A tyrosine on one of the target's helices marks the site, lying beneath the binder's first helix and near a strand that pairs with the binder's own. The target is abhydrolase domain-containing protein 4 from aphids (Aphididae), and the binder is a 65-residue minibinder with three helices and a short strand. Every structure and effect described here comes from computational prediction of the interface, not from measurement.

Target sequence: MTQVNDLEASSVYRGCLFWSWFSWSSMSWKFLQEAERKLLSYVQSPYRTRYVNLGPVVEQEDKIWTLEVNNEKHETPIVLLHGFGAGIGLWCMNVDKISNNRRPVYAMDLLGFGRSSRPKFSTDPEQIEQQYVNAIEKWRSEIKLDKFILLGHSFGGYLATAYSIHHPERVHHLILADPWGFPEENKNIKSKIPWWAKGIFYAFKSLNPLWPVRFVGPYGNFF

Starting binder: MKEKVRKIILKAYKIASEKNKKKKDPGFIEFYLAALSKLLQDEGLKPTFVFNGDSLDKLYKILDS

Modelled complex:
């Protein structure tokens, strides 16, 4: 039997929600979890979510929040890597059709995003890339995948490519979905190099494209 | 040893820039994706690109093939 708590209602009604609103970090985590729950409610196939413990990758105890869909099916599994600012909820409208009731689908919150560990990454571009590749490989090993189709969306496409270059024996097929925040329509690209292509080139030449991942709000709030 | 993603992306960009200066059709983006696909295939990978509003149907065809 559940009783309604009149004290909670009174607290909310006190007319000044400034302190509750200003508790942004706590709201951000609750908002993230509730948003994920709503998005995953669209998934019709059997699924579960869990942490996969990586141990030391960037810090001593890194964990990856993981979505597993139809994981008892036998066709070649597919692994989905989201883009910058997203998470496993990105796939809520797609996983049923991607699985097609015959292949397992795995998605993760990338390190530094969603409900996964949010470690302090190096500023060294080569080390950050290697840390992500190592995280994905440890994750693969912990969930005991052997060979799989790897799909990366946008920034996840960069990571999927990096992983595939280092572990080609694991990747049956590499699918790059809208990589690098793509696309303007062809009629909007008249005779100029697109500004985003220049931005990507400049970022890869001068800065680590993974550097902004450190500024995903430390208390997380979005996709 | 495998080549780092960053070097592949920069090379594809350079190839596309050069081709786009000589030919406007099909455009920089198409030259870039063709170069990127070729370079990834040279690394032994099987890349496929999926874009925009046709991504769902194209994706499902790739998965079912």

Q: What happens when the binder's first helix takes two methionines, R6M+Y13M?

A: Predicted binding is essentially unchanged, and the starting design stays. Met6 rests on the target's Phe204, which Arg6 only grazed, and Met13 takes over the tyrosine's contact with target Phe201. The binder shifts, gaining some packing but losing a backbone hydrogen bond to target Leu174, so gains and losses may cancel.

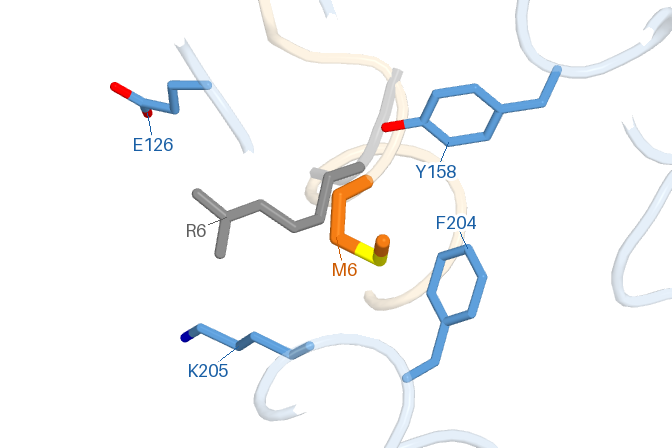
R6M beside target Glu126 and Phe204, with the old side chain gray, the new one orange and target residues blue. In every panel, a dashed line is a polar contact in that particular model; some don't hold up in repeat predictions, and the text doesn't count them.

Q: What does E3T do in the loop before the first helix?

A: It improves predicted binding. Glu3 only brushed the target's Ile165, whereas Thr3, in a shifted pose, lies against target Glu126 and Glu129 and hydrogen-bonds to the latter. A small, neutral hydroxyl group probably suits this acidic patch better than another negative charge. E3T is carried forward.

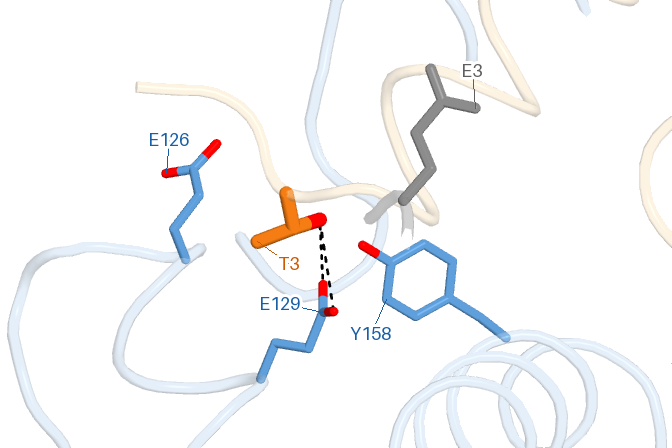
E3T near target Glu126, Glu129 and Tyr158, with the old binder laid onto the new pose.

Q: How does N20Y, farther along the first helix, compare with the best design so far?

A: Predicted binding is about the same. Neither asparagine nor tyrosine makes lasting contact with the target here, so the ring appears to have no partner. The change is dropped.

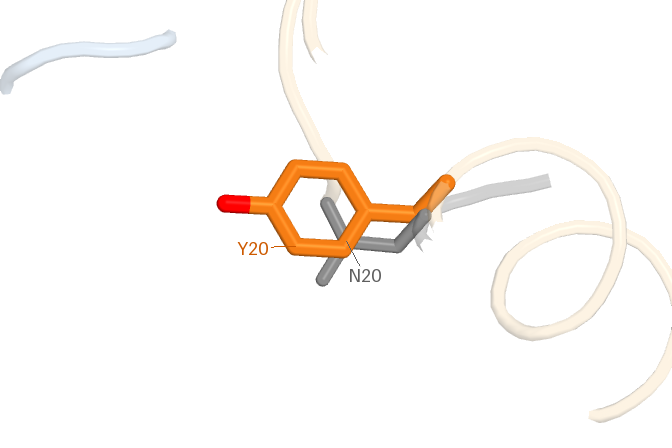
N20Y, with no target residue near enough to draw.

Q: What comes of R6H+Y13H+Y32W, across the first two helices?

A: This design has reduced predicted binding. His6 trades the arginine's contact with target Asn208 for packing against target Phe204 and a hydrogen bond to its backbone. Trp32 reaches target Pro183, where the tyrosine had no steady partner. However, His13 loses the contact Tyr13 had with target Lys205, and the binder's Asn52 loses its hydrogen bond to target Asp178. The losses may outweigh the gains, but no single change can be blamed.

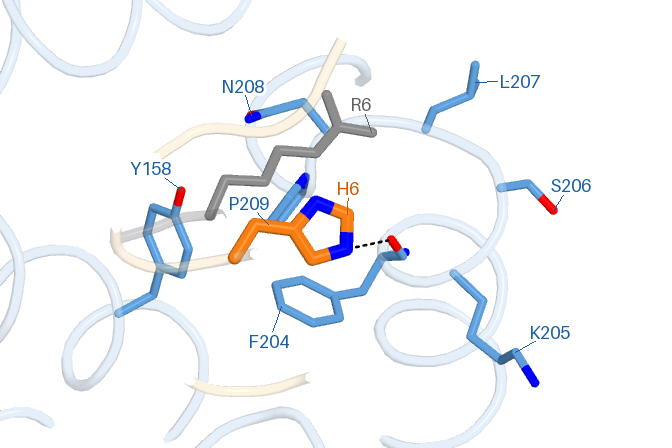
R6H among target Tyr158, Phe204, Lys205 and Asn208.

Q: And T3S+V5T+G53D, at the start of the first helix and in the loop after the strand?

A: Predicted binding is improved, and all three changes are kept. Ser3 retains the hydrogen bond to target Glu129 and adds a backbone one to target Glu126. Thr5, shaped much like valine, still touches target Tyr158, Ala162 and Ile165, leaves Thr161, and also hydrogen-bonds to Glu129. The binder's Ile8, Leu40 and Leu45 close around target Ile165, while position 53 stays out of steady contact. The added bonds and packing are a plausible explanation, though no change is tested alone.

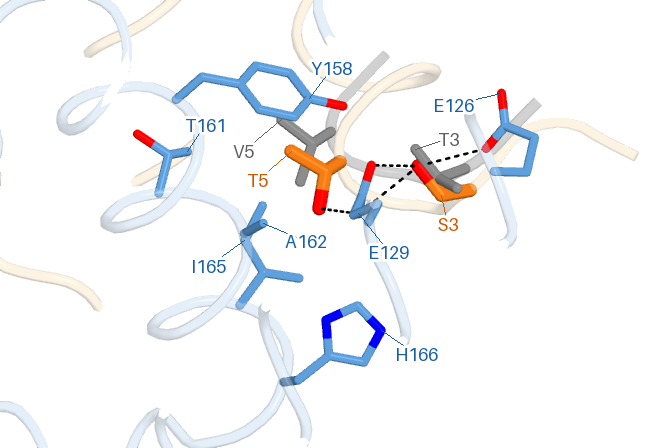
V5T and T3S with target Glu126, Glu129, Tyr158 and Ile165.

Q: Does I29M, in the second helix, make a difference?

A: Predicted binding is effectively unchanged. Ile29 lay against the target's Phe182 and Glu185; Met29 meets target Glu184 instead, and the binder's Tyr32 picks up target Pro183. This looks like an even exchange along one target loop, and isoleucine stays.

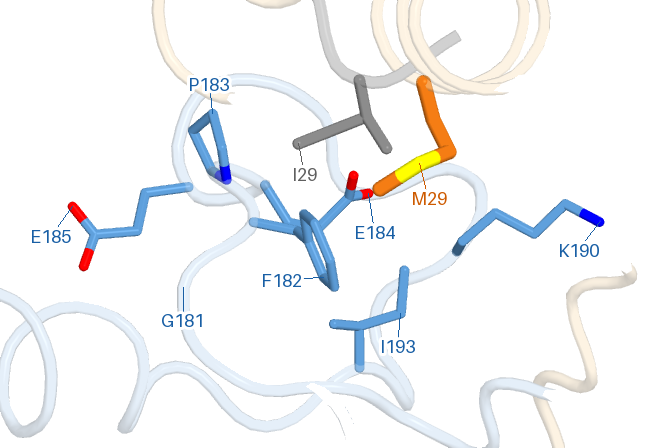
I29M beside target Phe182, Pro183, Glu184 and Glu185.

Q: What follows from Y13Q+E30L+L45Q, in the first two helices and the loop before the strand?

A: Predicted binding is greatly reduced. The binder cannot be placed reliably, so its new contacts are unknown. In the best design so far, Tyr13 and Glu30 have no stable partners, while Leu45 nestles against target Ser164, Ile165 and Pro168. A polar amide in that largely nonpolar spot is a reasonable suspect, though the other changes may contribute.

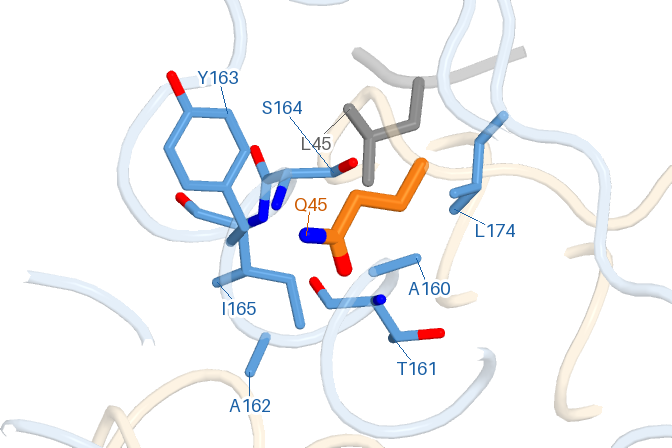
L45Q laid onto the earlier design's pose, near target Ser164, Ile165 and Leu174.

Q: How does I9W+Y13E+Y60E fare, in the first and third helices?

A: It reduces predicted binding. Trp9 keeps the isoleucine's contact with target Tyr158 and adds Thr161, while position 13 remains unengaged. Glu60 forms a salt bridge with target Lys97 but gives up the tyrosine's hydrogen bond to target Asn94. The binder's Ile8, Leu40 and Leu45 all leave target Ile165. Perhaps the bulky tryptophan disturbs that cluster, but the three effects cannot be separated.

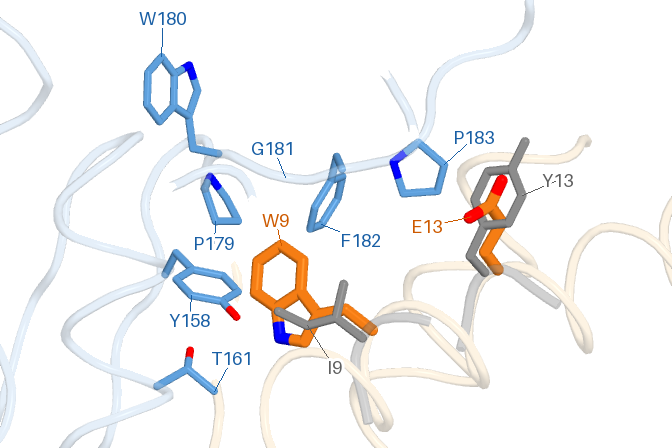
I9W and Y13E with target Tyr158, Thr161 and Trp180.

Q: What about F51A+L56G+L63D, in the loop after the strand and the third helix?

A: Predicted binding is sharply reduced, and no trustworthy pose emerges. Previously, Phe51 touched target Asp178, Leu56 skimmed target Asn94, and Leu63 sat among target Ile78, Ile98 and Ile149. Burying aspartate among isoleucines should be costly, glycine tends to loosen helices, and alanine removes the ring's surface. Any of these could contribute.

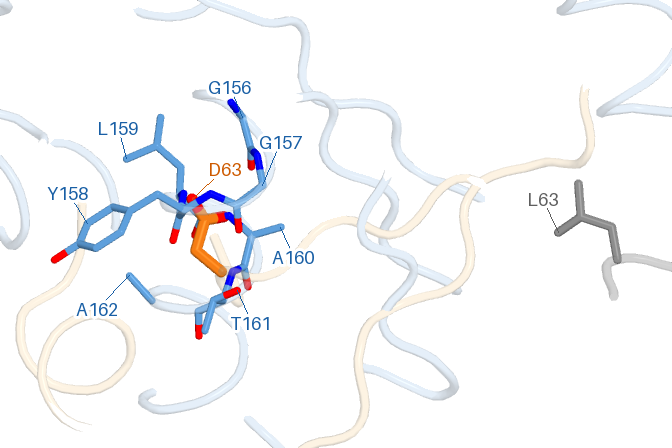
L63D laid onto the earlier design's pose, with target Gly156 through Ala162 drawn.

Q: What is the effect of S17A, in the first helix?

A: It leaves predicted binding about where it was. Alanine generally favors helices, but neither residue holds a target contact here, and serine is retained.

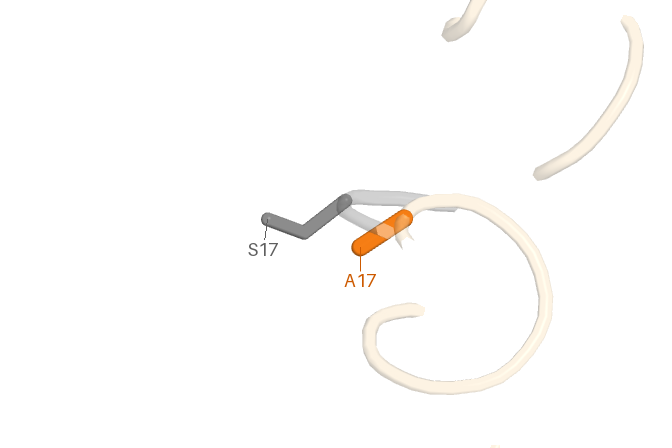
S17A, with no target residue within drawing distance.

Q: Where does F51Y+N52G, just after the strand, lead?

A: To improved predicted binding, so both changes join the best design so far. Tyr51 leans on target Asp178 as phenylalanine did, while Gly52 loses the backbone hydrogen bond to that residue. Elsewhere, the binder's Arg6 gains a hydrogen bond to the backbone of target Phe204, and its Lys46 leaves target His173. The local contacts do not explain the gain, although glycine may let the loop turn more easily.

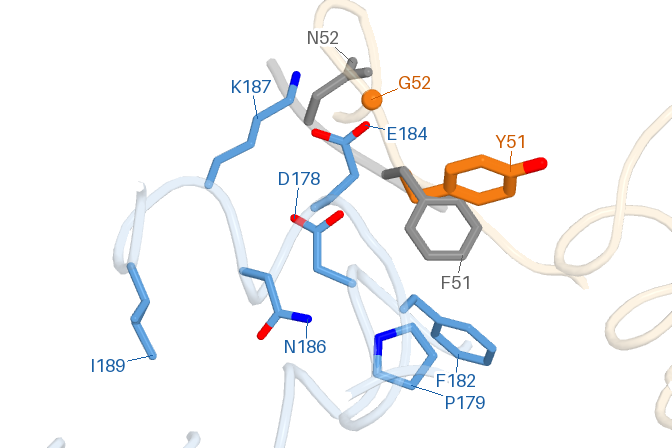
F51Y and N52G near target Asp178, Pro179 and Phe182.

Q: What if L10E puts a charge on the first helix?

A: Predicted binding is nearly unchanged, and leucine stays. Glu10 gives up the leucine's packing against target Phe204, and the binder's Arg6 loses its hydrogen bond there. Both contacts seem dispensable, which cautions against crediting that bond for the previous gain.

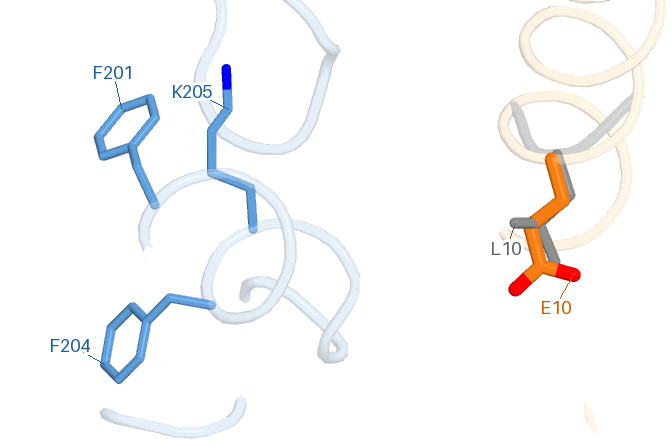
L10E beside target Phe201, Phe204 and Lys205.

Q: How does I29M behave in the second helix of this newer background?

A: Again, predicted binding shows no clear change. Ile29 now lacks a steady partner, and Met29 reaches target Phe182. Meanwhile, the binder's Tyr51 parts from target Asp178 and its Arg6 loses the bond to target Phe204. The trade appears even, and the change is set aside.

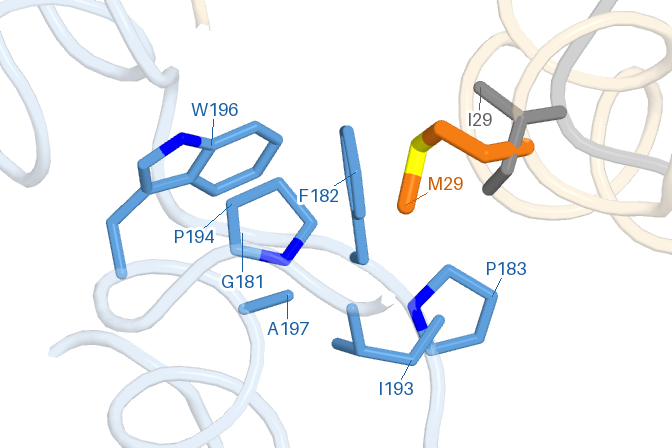
I29M with target Phe182, Pro183 and Ile193.

Q: What does trimming the third helix's side chain at position 62, I62V, do?

A: Predicted binding stays much the same. Both residues only skirt the target's His173 and Ile175, so the missing methyl group probably matters little. The binder's Leu10 also slips off target Phe204 without evident cost. Isoleucine is kept.

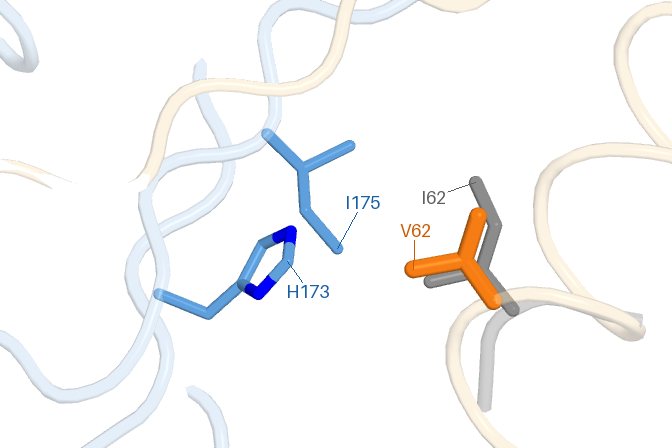
I62V next to target His173 and Ile175.

Q: What results from L45Y+S55H, before the strand and in the third helix?

A: A large reduction in predicted binding. Tyr45 still touches target Ser164 and Ile165, even hydrogen-bonding to the latter's backbone, but loses Pro168. Position 55 has no steady contact either way. The pose shifts, taking the binder's Ile8 off target Ile165 and its Leu10 off target Phe204. The ring may fit poorly where leucine sat, though an effect of His55 is not excluded.

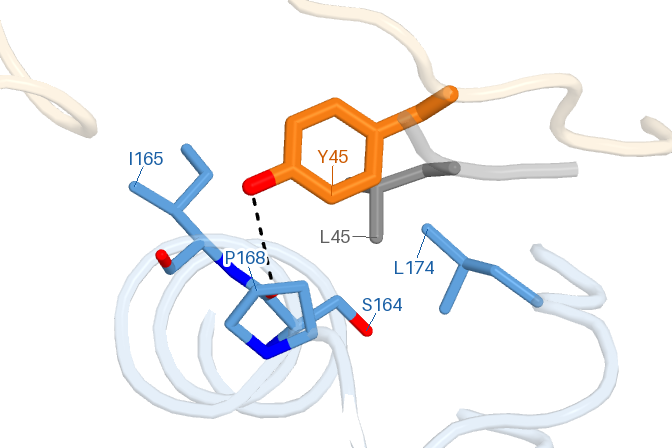
L45Y among target Ser164, Ile165, Pro168 and Leu174.

Q: Suppose two first-helix changes accompany one in the strand, as L10E+N20Y+V50L?

A: Predicted binding is roughly unchanged, and none is adopted. Leu50 preserves the valine's backbone hydrogen bonds with target Leu176 and Asp178 and adds packing against Ile175 and Ala177. Glu10 again leaves target Phe204, and Tyr20 finds no partner. Since those two changes were each neutral alone, the extra bulk at position 50 seems to add little to the backbone pairing.

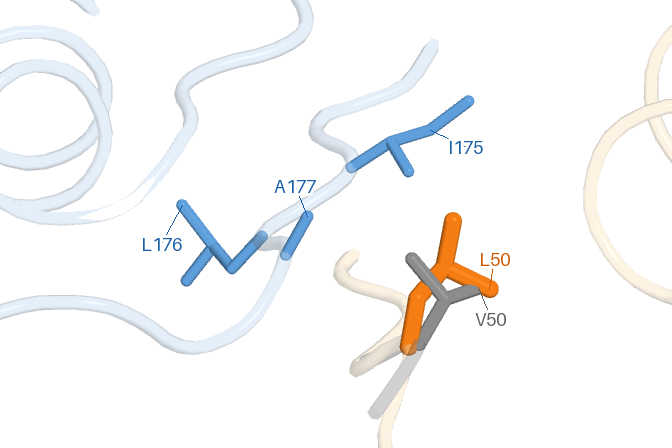
V50L alongside target Ile175, Leu176 and Ala177.

Q: How does the design respond to L63K, near the end of the third helix?

A: Predicted binding is reduced. Leu63 fitted against target Ile78 and Ile98, with backbone hydrogen bonds to target Arg102 and Arg103; Lys63 holds none of these. The binder shifts, breaking its Tyr60 hydrogen bond to target Asn94 and its Asp64 salt bridge with target Arg102. This change stands alone, and lysine probably suits neither the nonpolar patch nor the positive charges beside it.

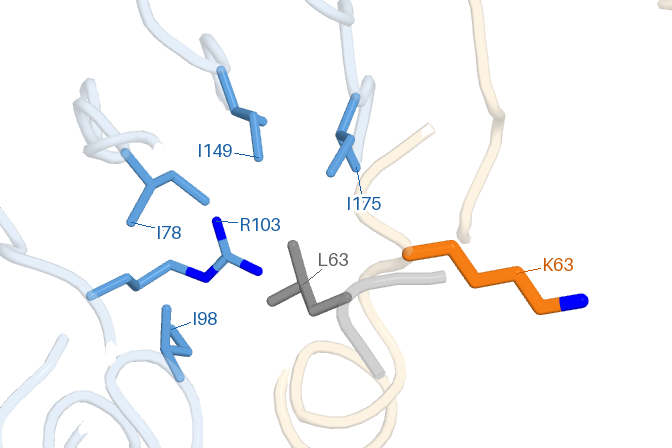
L63K near target Ile78, Ile98, Arg103 and Ile149.

Q: What does L10E+Y13P do in the first helix?

A: Predicted binding is strongly reduced. Leu10 and Tyr13 rested on target Phe204 and Phe201 respectively, and neither replacement keeps a contact. The binder's Leu40 also leaves target Thr161. Because L10E alone was neutral, suspicion falls on proline, which lacks the backbone hydrogen a helix needs and may kink this one.

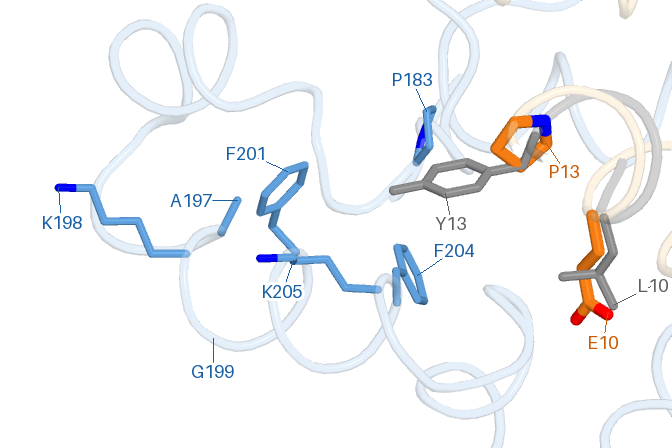
Y13P and L10E with target Phe201, Phe204 and Lys205.

The best design overall carries E3S+V5T+F51Y+N52G+G53D. Its predicted binding is greatly improved over the start, and its interface is modelled with confidence.

Final binder: MKSKTRKIILKAYKIASEKNKKKKDPGFIEFYLAALSKLLQDEGLKPTFVYGDDSLDKLYKILDS

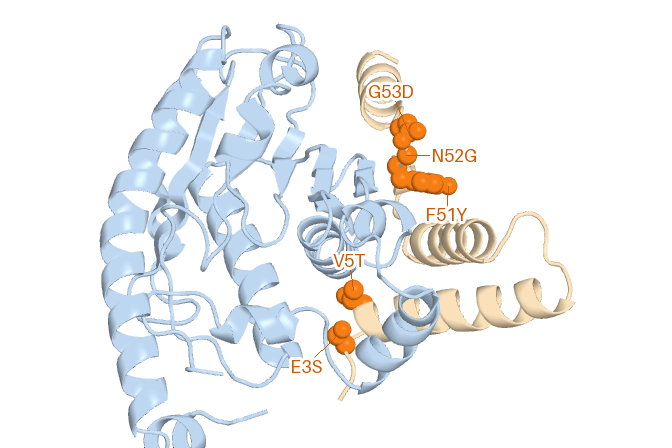
The whole final complex, with the target pale blue, the binder pale orange and side chains that differ from the start as orange spheres.

What, then, does this target want? At the start of the binder, the predictions favor small hydroxyl side chains facing target Glu126 and Glu129: serine or threonine rather than glutamate at position 3, and possibly threonine at 5. Nearby, they favor aliphatic packing, with the binder's Ile8, Leu40 and Leu45 around target Ile165 and its Ile9 against target Tyr158. Designs containing Gln45, Tyr45 or Trp9 have reduced predicted binding, though each carries other changes too.

In the middle, the binder's Lys46, Thr48 and Val50 pair through their backbones with target Leu174, Leu176 and Asp178, and the predictions favor Tyr51 and Gly52 together in the following loop. On the third helix, they favor the nonpolar Leu59 and Leu63 against the patch around target Ile98, flanked by Tyr60 bonding to target Asn94 and Asp64 pairing with target Arg102.

The predictions argue most clearly against a charge at binder position 63 and proline at position 13. The substitutions tried alone at binder positions 10, 17, 20, 29 and 62 make little predicted difference.